# Shaping a nanobody against a GyrI-like domain

The target is a GyrI-like small molecule binding domain-containing protein from Chitinophagaceae; the sequence may cover just one domain. The site combines helices, strands and loops, mixing hydrophobic and charged side chains.

Target sequence: MNYKRIPYAKFLILPLIITISACNNAGDIKTNGKIKSDTVVKTAIKREEPAITKKAPVINITDTISIKQIVLCIKDSAKTSDRIANKLGQIYGVKLAAIIKKNKLKITGVPMAWYKSQKAPFFFEAGLPIDKKPARLPSGTSIKQIGQDSVVVAHFYGPYDLTGQAYTALQDWMKDHKKKAIQPPYEVYVDDPMDKNGKLKDPYKVRTDIIFTWR

Starting nanobody, 124 residues: QVQLQESGGGLVQTGGSLRLSCKASGRDFGLYAMAWSRQAPGKQREFVASIRWIDDKTYYSGSVKGRFTVSRDNAKETVYLQMNDLKPEDSAVYYCAAVNFLSAYSGSGEYNYWGRGTQVTVSS

Predicted complex (target, then binder):
Amino acid sequence: MNYKRIPYAKFLILPLIITISACNNAGDIKTNGKIKSDTVVKTAIKREEPAITKKAPVINITDTISIKQIVLCIKDSAKTSDRIANKLGQIYGVKLAAIIKKNKLKITGVPMAWYKSQKAPFFFEAGLPIDKKPARLPSGTSIKQIGQDSVVVAHFYGPYDLTGQAYTALQDWMKDHKKKAIQPPYEVYVDDPMDKNGKLKDPYKVRTDIIFTWR
Amino acid sequence: QVQLQESGGGLVQTGGSLRLSCKASGRDFGLYAMAWSRQAPGKQREFVASIRWIDDKTYYSGSVKGRFTVSRDNAKETVYLQMNDLKPEDSAVYYCAAVNFLSAYSGSGEYNYWGRGTQVTVSS
């Protein structure tokens, strides 16, 4: 069904190109450097409005059957949510990339992550779809074989920090349909957030799938 | 805190070559992509080349394609720019930039980190 359309497996993870034709970052970085961080910490009591001007994300809920994938994963943990991004980048771009190359595997899809907890400390598995199950499991990895499971999918379009609304929508769907999750939810980073010119896309045009598996 | 440090700039004659490098330093640095941009006096900063960390996919602006090669050290968060057949119009401050995973999905419109730049001057 719709999940057959997720085979961005046609090509590797995220496209391509980066252009930073107009990003004026050097001045901003220096301006934000050392002085701002100390001052901001002391005034943190008067907090910034969270997501004050952000539009509501677009969330489309679909139930379907997952397609088969073999996913090579590394488990990790983080004490805080801001550390998760760094750990995912190290897993996908360094650890898994090296293991896949060494074992002559091919990446067949976009990055994926399973989250066992939604609050600190965070435990998660970060994975990349691969073309075949290795005869011997590479050290420090695990294999997830997914597919042919009943799933409910939130197609999420918006800034990633608003994904909590998709989790809520999925939880409400599960309750309304009297379904029980049988696995940790997972995220599929479907769209490349960067265009061919190196500019970040409008996040409301970047799709992330959030998936609950039920029975 | 993560910092980017460019090196390898300098003065070179037309037709010559230079190799720039950019090293990311700091703990728990997790990249999605690194890029090179440049800015000549009186001009806007322009994209030069980029590399995606997960699969080493590379991209080039039309003005440097075929002359420049971007690459990275697989074991370290370091990117290189090999610049061959340099021309006077390649003279600029070259900046390295990087973006972390997930931060790219927050839609700030900017890379997370920028270097201070390194000057490349190509003489006639």

All structures and binding effects here are computed, and none has been checked by experiment. Numbering runs sequentially along each chain, not by an antibody scheme. Each variant is built on and compared with the parent, the best design so far. Substitutions are always in the binder.

At the start, the binder's CDR3 residues Phe101, Leu102 and Tyr105 cover a hydrophobic patch around target Leu88, Tyr189 and Pro193.

## 1. Ser50Asp

Ser50, in CDR2, makes no lasting contact with the target. With aspartate there, predicted binding is much weaker, and the substitution is dropped. The model cannot place this variant reliably, so any explanation is tentative: a negative charge may be poorly suited to the nearby target loop, which carries Asp192 and Asp195.

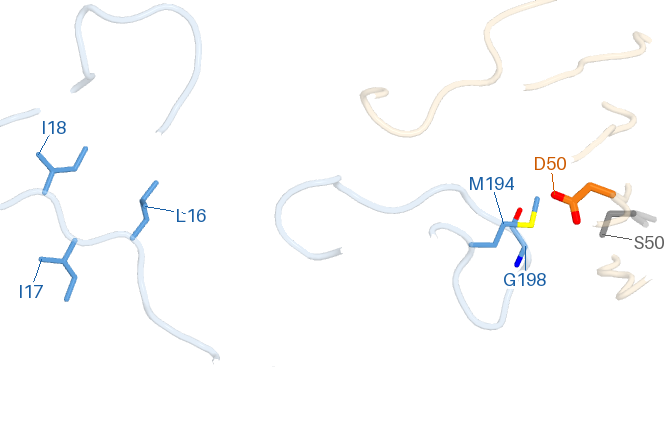
Ser50Asp with target Leu16, Ile17, Ile18, Met194 and Gly198, showing the old side chain in gray, the new in orange and target residues in blue. Throughout, dashed lines are the polar contacts of just the one model drawn; the text goes by what most predictions agree on, which may be fewer bonds.

## 2. Lys57Arg and Tyr105Pro

Lys57, in CDR2, has no persistent partner. Tyr105 lies against target Tyr189, Pro193 and Val206 and shares a backbone hydrogen bond with target Tyr160.

Computed binding goes down, and the parent stays. Arg57 finds no partner either, while Pro105 only grazes target Leu200 and Pro203 in a shifted pose. Proline lacks both an aromatic ring and a backbone NH, making it the likelier, though unproven, culprit.

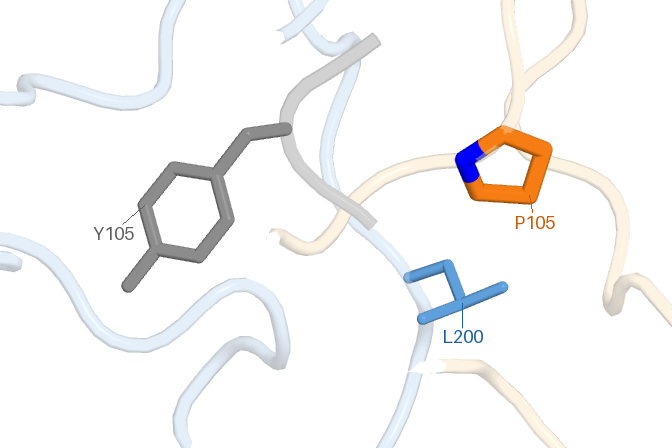
Tyr105Pro near target Leu200, with the old binder overlaid on the new pose.

## 3. Gly30His

Gly30, in CDR1, brushes target Asn86, Gly89 and Gln90. The substitution is computed to be unfavorable and is not kept. His30 rests on target Gln90, but the pose moves and binder Ile54 loses target Leu128. A bulky side chain this close to the helix probably displaces the binder.

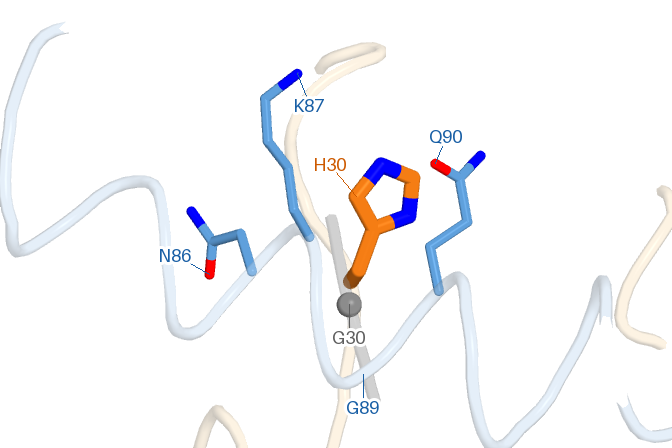
Gly30His beside target Asn86, Lys87, Gly89 and Gln90.

## 4. Gly107Ser

Gly107, in CDR3, lightly touches target Lys201 and Pro203. Predicted binding is stronger with serine, and this variant becomes the parent.

Ser107 itself makes only glancing contacts, but the pose shifts. Binder Gly109 gains a backbone hydrogen bond with target Leu200, binder Ala33 reaches target Met194, and binder Leu102 meets target Tyr8. The benefit seems indirect, perhaps because serine restrains the loop in this parent.

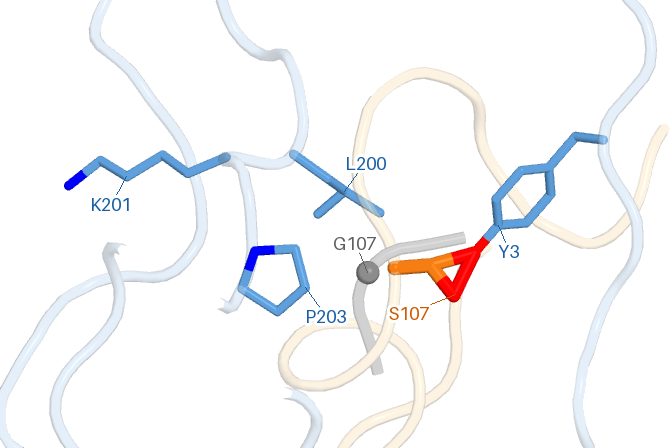
Gly107Ser with target Tyr3, Leu200, Lys201 and Pro203.

## 5. Tyr105Phe and Ser108Gly

Tyr105 holds its hydrophobic contacts and backbone bond, while Ser108 skims target Leu200 through Pro203. The pair is computed to be unfavorable, leaving the parent in place.

Phe105 keeps the packing, but its backbone bond to target Tyr160 disappears, as does the one between binder Gly109 and target Leu200. Either the missing hydroxyl or glycine's flexibility could unsettle CDR3.

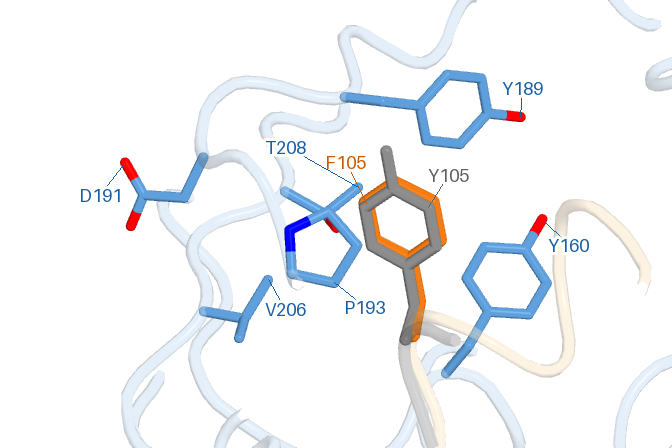
Tyr105Phe among target Tyr160, Tyr189, Asp191, Pro193 and Val206.

## 6. Ser50Met

Ser50 now sits at the fringe of target Met194 and Gly198. Computed binding is essentially unchanged with methionine, so serine stays. Met50 packs against both, and binder Tyr111 also reaches target Met194, but binder Ala33 and Tyr59 lose it. There is apparently room for a longer neutral side chain, though here gains and losses seem to cancel.

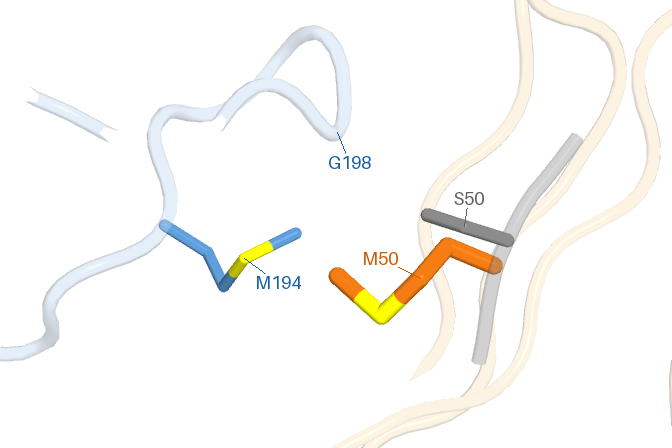
Ser50Met next to target Met194 and Gly198.

## 7. Ala33Tyr and Tyr59Gln

Ala33, in CDR1, contacts target Met194. Tyr59, in CDR2, hydrogen-bonds to target Asp192 and lies along target Met194, Asp195, Lys196 and Gly198.

Computed binding goes up, and both substitutions are carried forward. Tyr33 hydrogen-bonds to target Asp192, a bond binder Tyr32 gives up, and covers target Met194. Gln59 bonds to the target's Asp195 backbone and leans on its Lys196. Binder Lys57 gains a salt bridge with target Asp192, and binder Asn100 a hydrogen bond with target Asn86. The pair plausibly fits this acidic yet partly hydrophobic loop better, but neither substitution can be credited alone.

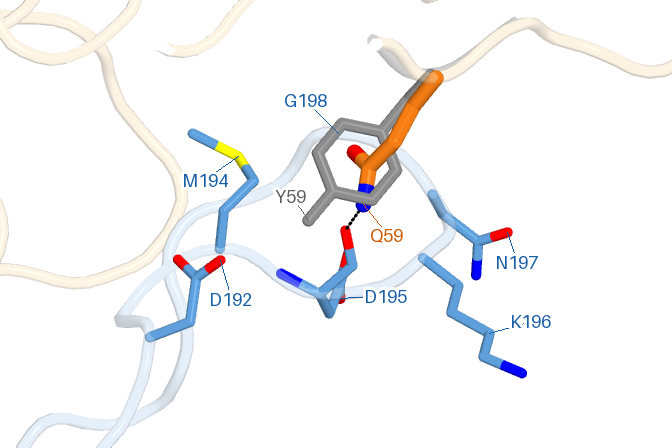
Tyr59Gln along the target loop from Asp192 to Gly198.

## 8. Phe29Ser and Ser107Gly

Phe29, in CDR1, has a backbone hydrogen bond to target Gln90, and Ser107 grazes target Leu200, Lys201 and Pro203. Predicted binding is about the same, and the parent is retained. Ser29 merely brushes target Asn86 and Gln90, and Gly107 only target Pro203. Neither original side chain appears essential here.

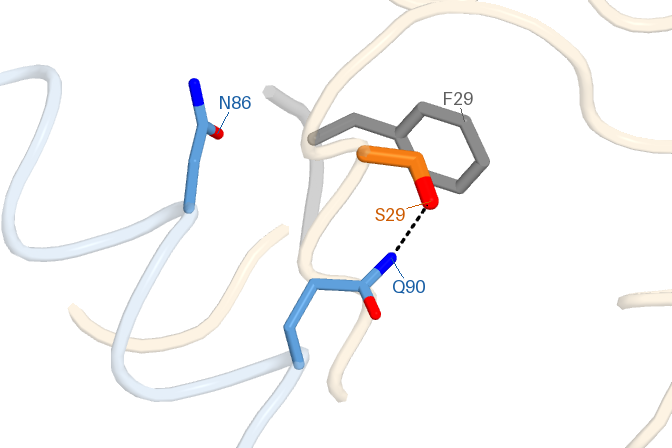
Phe29Ser near target Asn86 and Gln90.

## 9. Gly30Leu and Ser108Lys

Gly30 now shares a backbone hydrogen bond with target Asn86, while Ser108 skims target Leu200 through Pro203. Computed binding drops sharply, and both substitutions are discarded.

Leu30 loses that bond, binder Asp28 loses target Arg83 and Asn86, and Lys108 has no stable partner. Crowding at position 30 would agree with the histidine variant, although lysine near target Lys201 may also contribute.

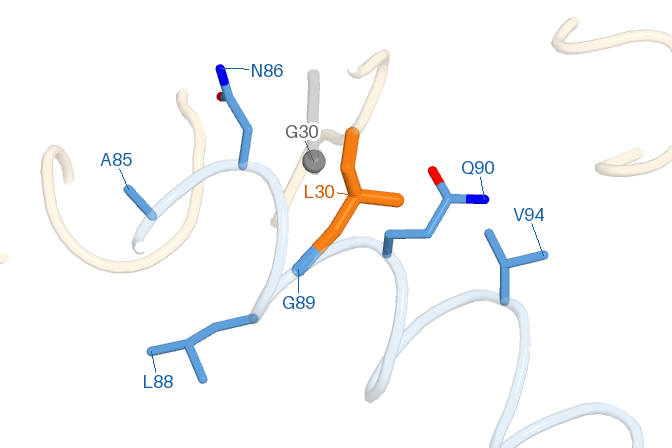
Gly30Leu by target Ala85, Asn86, Gly89, Gln90 and Val94.

## 10. Tyr33Phe and Tyr105Trp

Tyr33 engages target Asp192 and Met194. Tyr105 has its usual contacts, plus a hydrogen bond to the target's Asp191 backbone.

Predicted binding is weaker, so both tyrosines stay. In a shifted pose, Phe33 keeps only target Met194, and Trp105 only target Tyr189 and Pro193. Binder Lys57 also loses its salt bridge. The missing hydroxyls and tryptophan's bulk are plausible causes that this pair cannot separate.

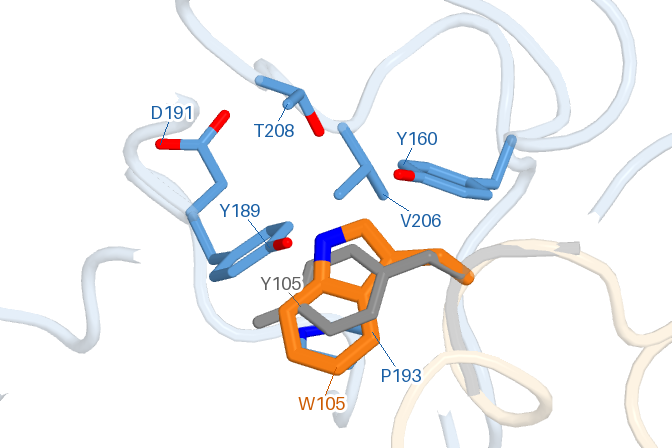
Tyr105Trp among target Tyr160, Tyr189, Asp191, Pro193 and Val206.

## 11. Ser107Gly

Ser107 still lightly touches target Leu200, Lys201 and Pro203. Reverting it alone is computed to be roughly neutral, and serine remains. Gly107 grazes only target Pro203, and binder Asp28 loses target Arg83. Serine's earlier advantage apparently depends on context, perhaps because the substitutions at 33 and 59 now steady the pose.

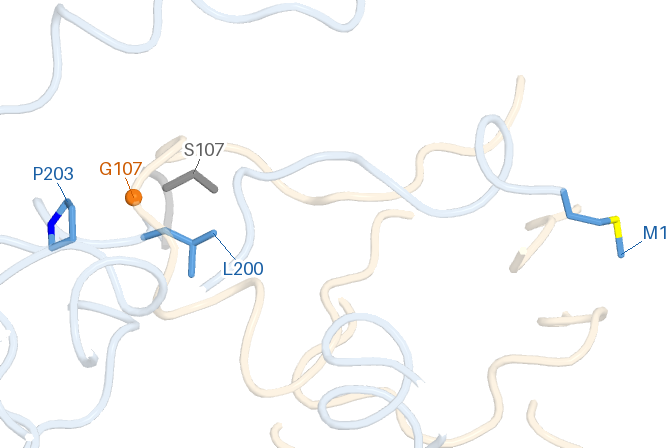
Ser107Gly with target Met1, Leu200 and Pro203.

## 12. Ser50Gln and Trp53Ala

Ser50 has no consistent contact in this parent, and Trp53, also in CDR2, rests on target Gly93. The combination is computed to be favorable and becomes the parent.

Gln50 packs against target Met194 and takes over from binder Gln59 in bonding to the target's Asp195 backbone. Ala53 just brushes target Gly93 and Ala97. Binder Glu110 gains a salt bridge with target Lys199 as binder Lys57 loses its own, and binder Tyr111 trades a hydrogen bond to target Gly198 for packing. Glutamine offers methionine's reach with a polar tip, which may suit this loop, but removing tryptophan could also help.

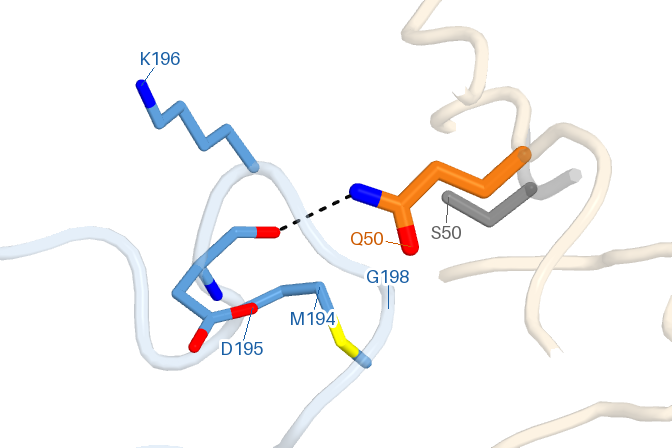
Ser50Gln against target Met194, Asp195, Lys196 and Gly198.

## 13. Tyr111Arg

Tyr111, in CDR3, lies against target Met194 and Gly198. With arginine, computed binding goes down, so tyrosine is kept. Arg111 only grazes target Leu200, binder Gln50 loses target Met194, and binder Glu110 loses its salt bridge. A flexible, charged side chain probably cannot replace the ring that seats this target loop.

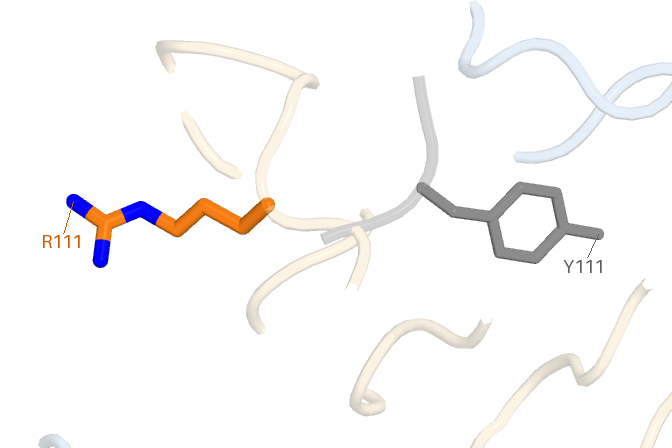
Tyr111Arg, with the old binder overlaid on the new pose and no target residue near enough to draw.

## 14. Tyr105Val and Tyr113Lys

Tyr105 spans target Tyr189, Pro193 and Val206, with its backbone bonded to target Tyr160. Tyr113, in CDR3, has no regular target contact.

Predicted binding is far weaker, and the parent stands. Val105 keeps the backbone bond and touches target Pro159, Tyr160 and Val206, but misses target Tyr189 and Pro193. Binder Glu110 loses its salt bridge. Valine is probably too short for the patch, although Lys113, also without contacts, could disturb CDR3 indirectly.

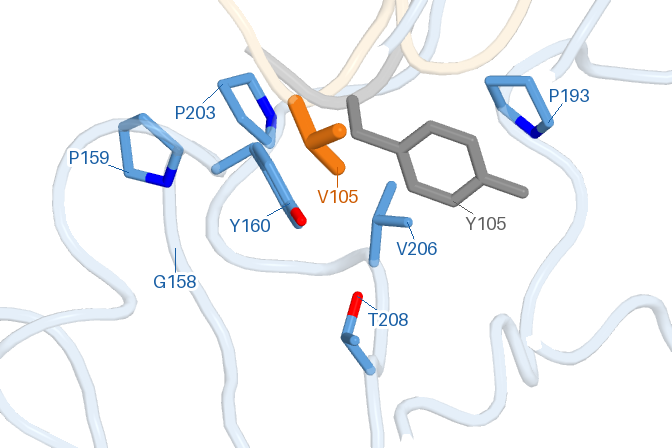
Tyr105Val near target Pro159, Tyr160, Pro193 and Val206.

## 15. Ser103Ala and Ser107Gln

In CDR3, Ser103 has no steady partner, and Ser107 skims target Leu200, Lys201 and Pro203. This variant is computed to be strongly unfavorable and is set aside.

The new residues' contacts are unchanged and do not explain the drop. Elsewhere, binder Gln50 loses its hydrogen bond, binder Glu110 its salt bridge, and binder Ile54 its contact with target Pro111. Either substitution might alter the shape of CDR3.

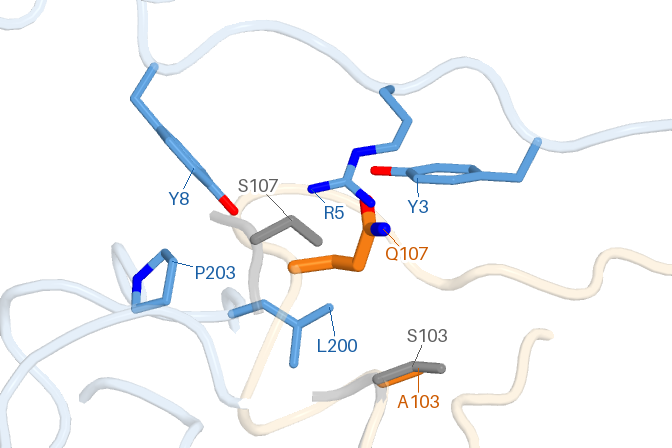
Ser107Gln and Ser103Ala with target Tyr3, Arg5, Tyr8, Leu200 and Pro203.

## What this target wants from a binder

Variant 12 is the best overall, carrying Ala33Tyr, Ser50Gln, Trp53Ala, Tyr59Gln and Gly107Ser. Its predicted binding is much stronger than the starting design's, and its interface is modelled with confidence.

Final sequence: QVQLQESGGGLVQTGGSLRLSCKASGRDFGLYYMAWSRQAPGKQREFVAQIRAIDDKTQYSGSVKGRFTVSRDNAKETVYLQMNDLKPEDSAVYYCAAVNFLSAYSSSGEYNYWGRGTQVTVSS

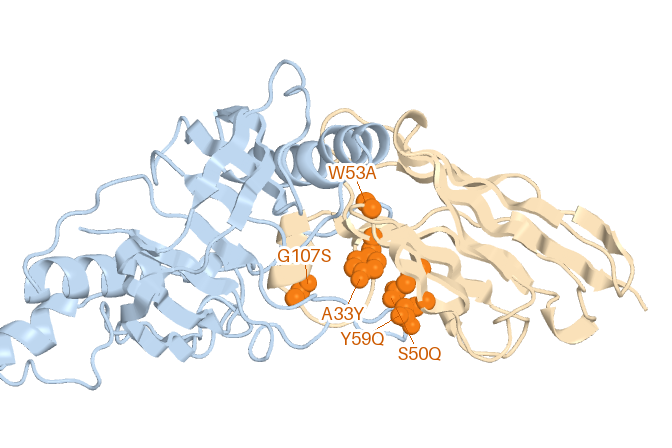
The final complex, with the target pale blue, the binder pale orange and side chains that differ from the start as orange spheres.

The predictions favor a hydrophobic center, with binder Phe101, Leu102 and Ile54 covering target Leu88, Tyr92, Pro111 and Tyr189, though these binder positions were never varied. Alongside them, they favor tyrosine at 105, reaching target Tyr189, Pro193 and Val206. Every variant replacing it fares worse, though each carries another substitution too.

Along the target's Asp192 to Leu200 loop, the models prefer side chains that combine packing with polar bonds. Binder Tyr33, Gln50 and Tyr111 surround target Met194, with Tyr33 and Gln50 also forming hydrogen bonds. Binder Arg52 and Glu110 pair with target Asp192 and Lys199.

Small residues look safest at the binder's edges: glycine at 30, serine or glycine at 107, and serine at 103 and 108. Position 53 does not appear to need a ring. The predictions argue against aspartate at 50, bulk at 30, arginine at 111, and substitutions that add a local contact while displacing others.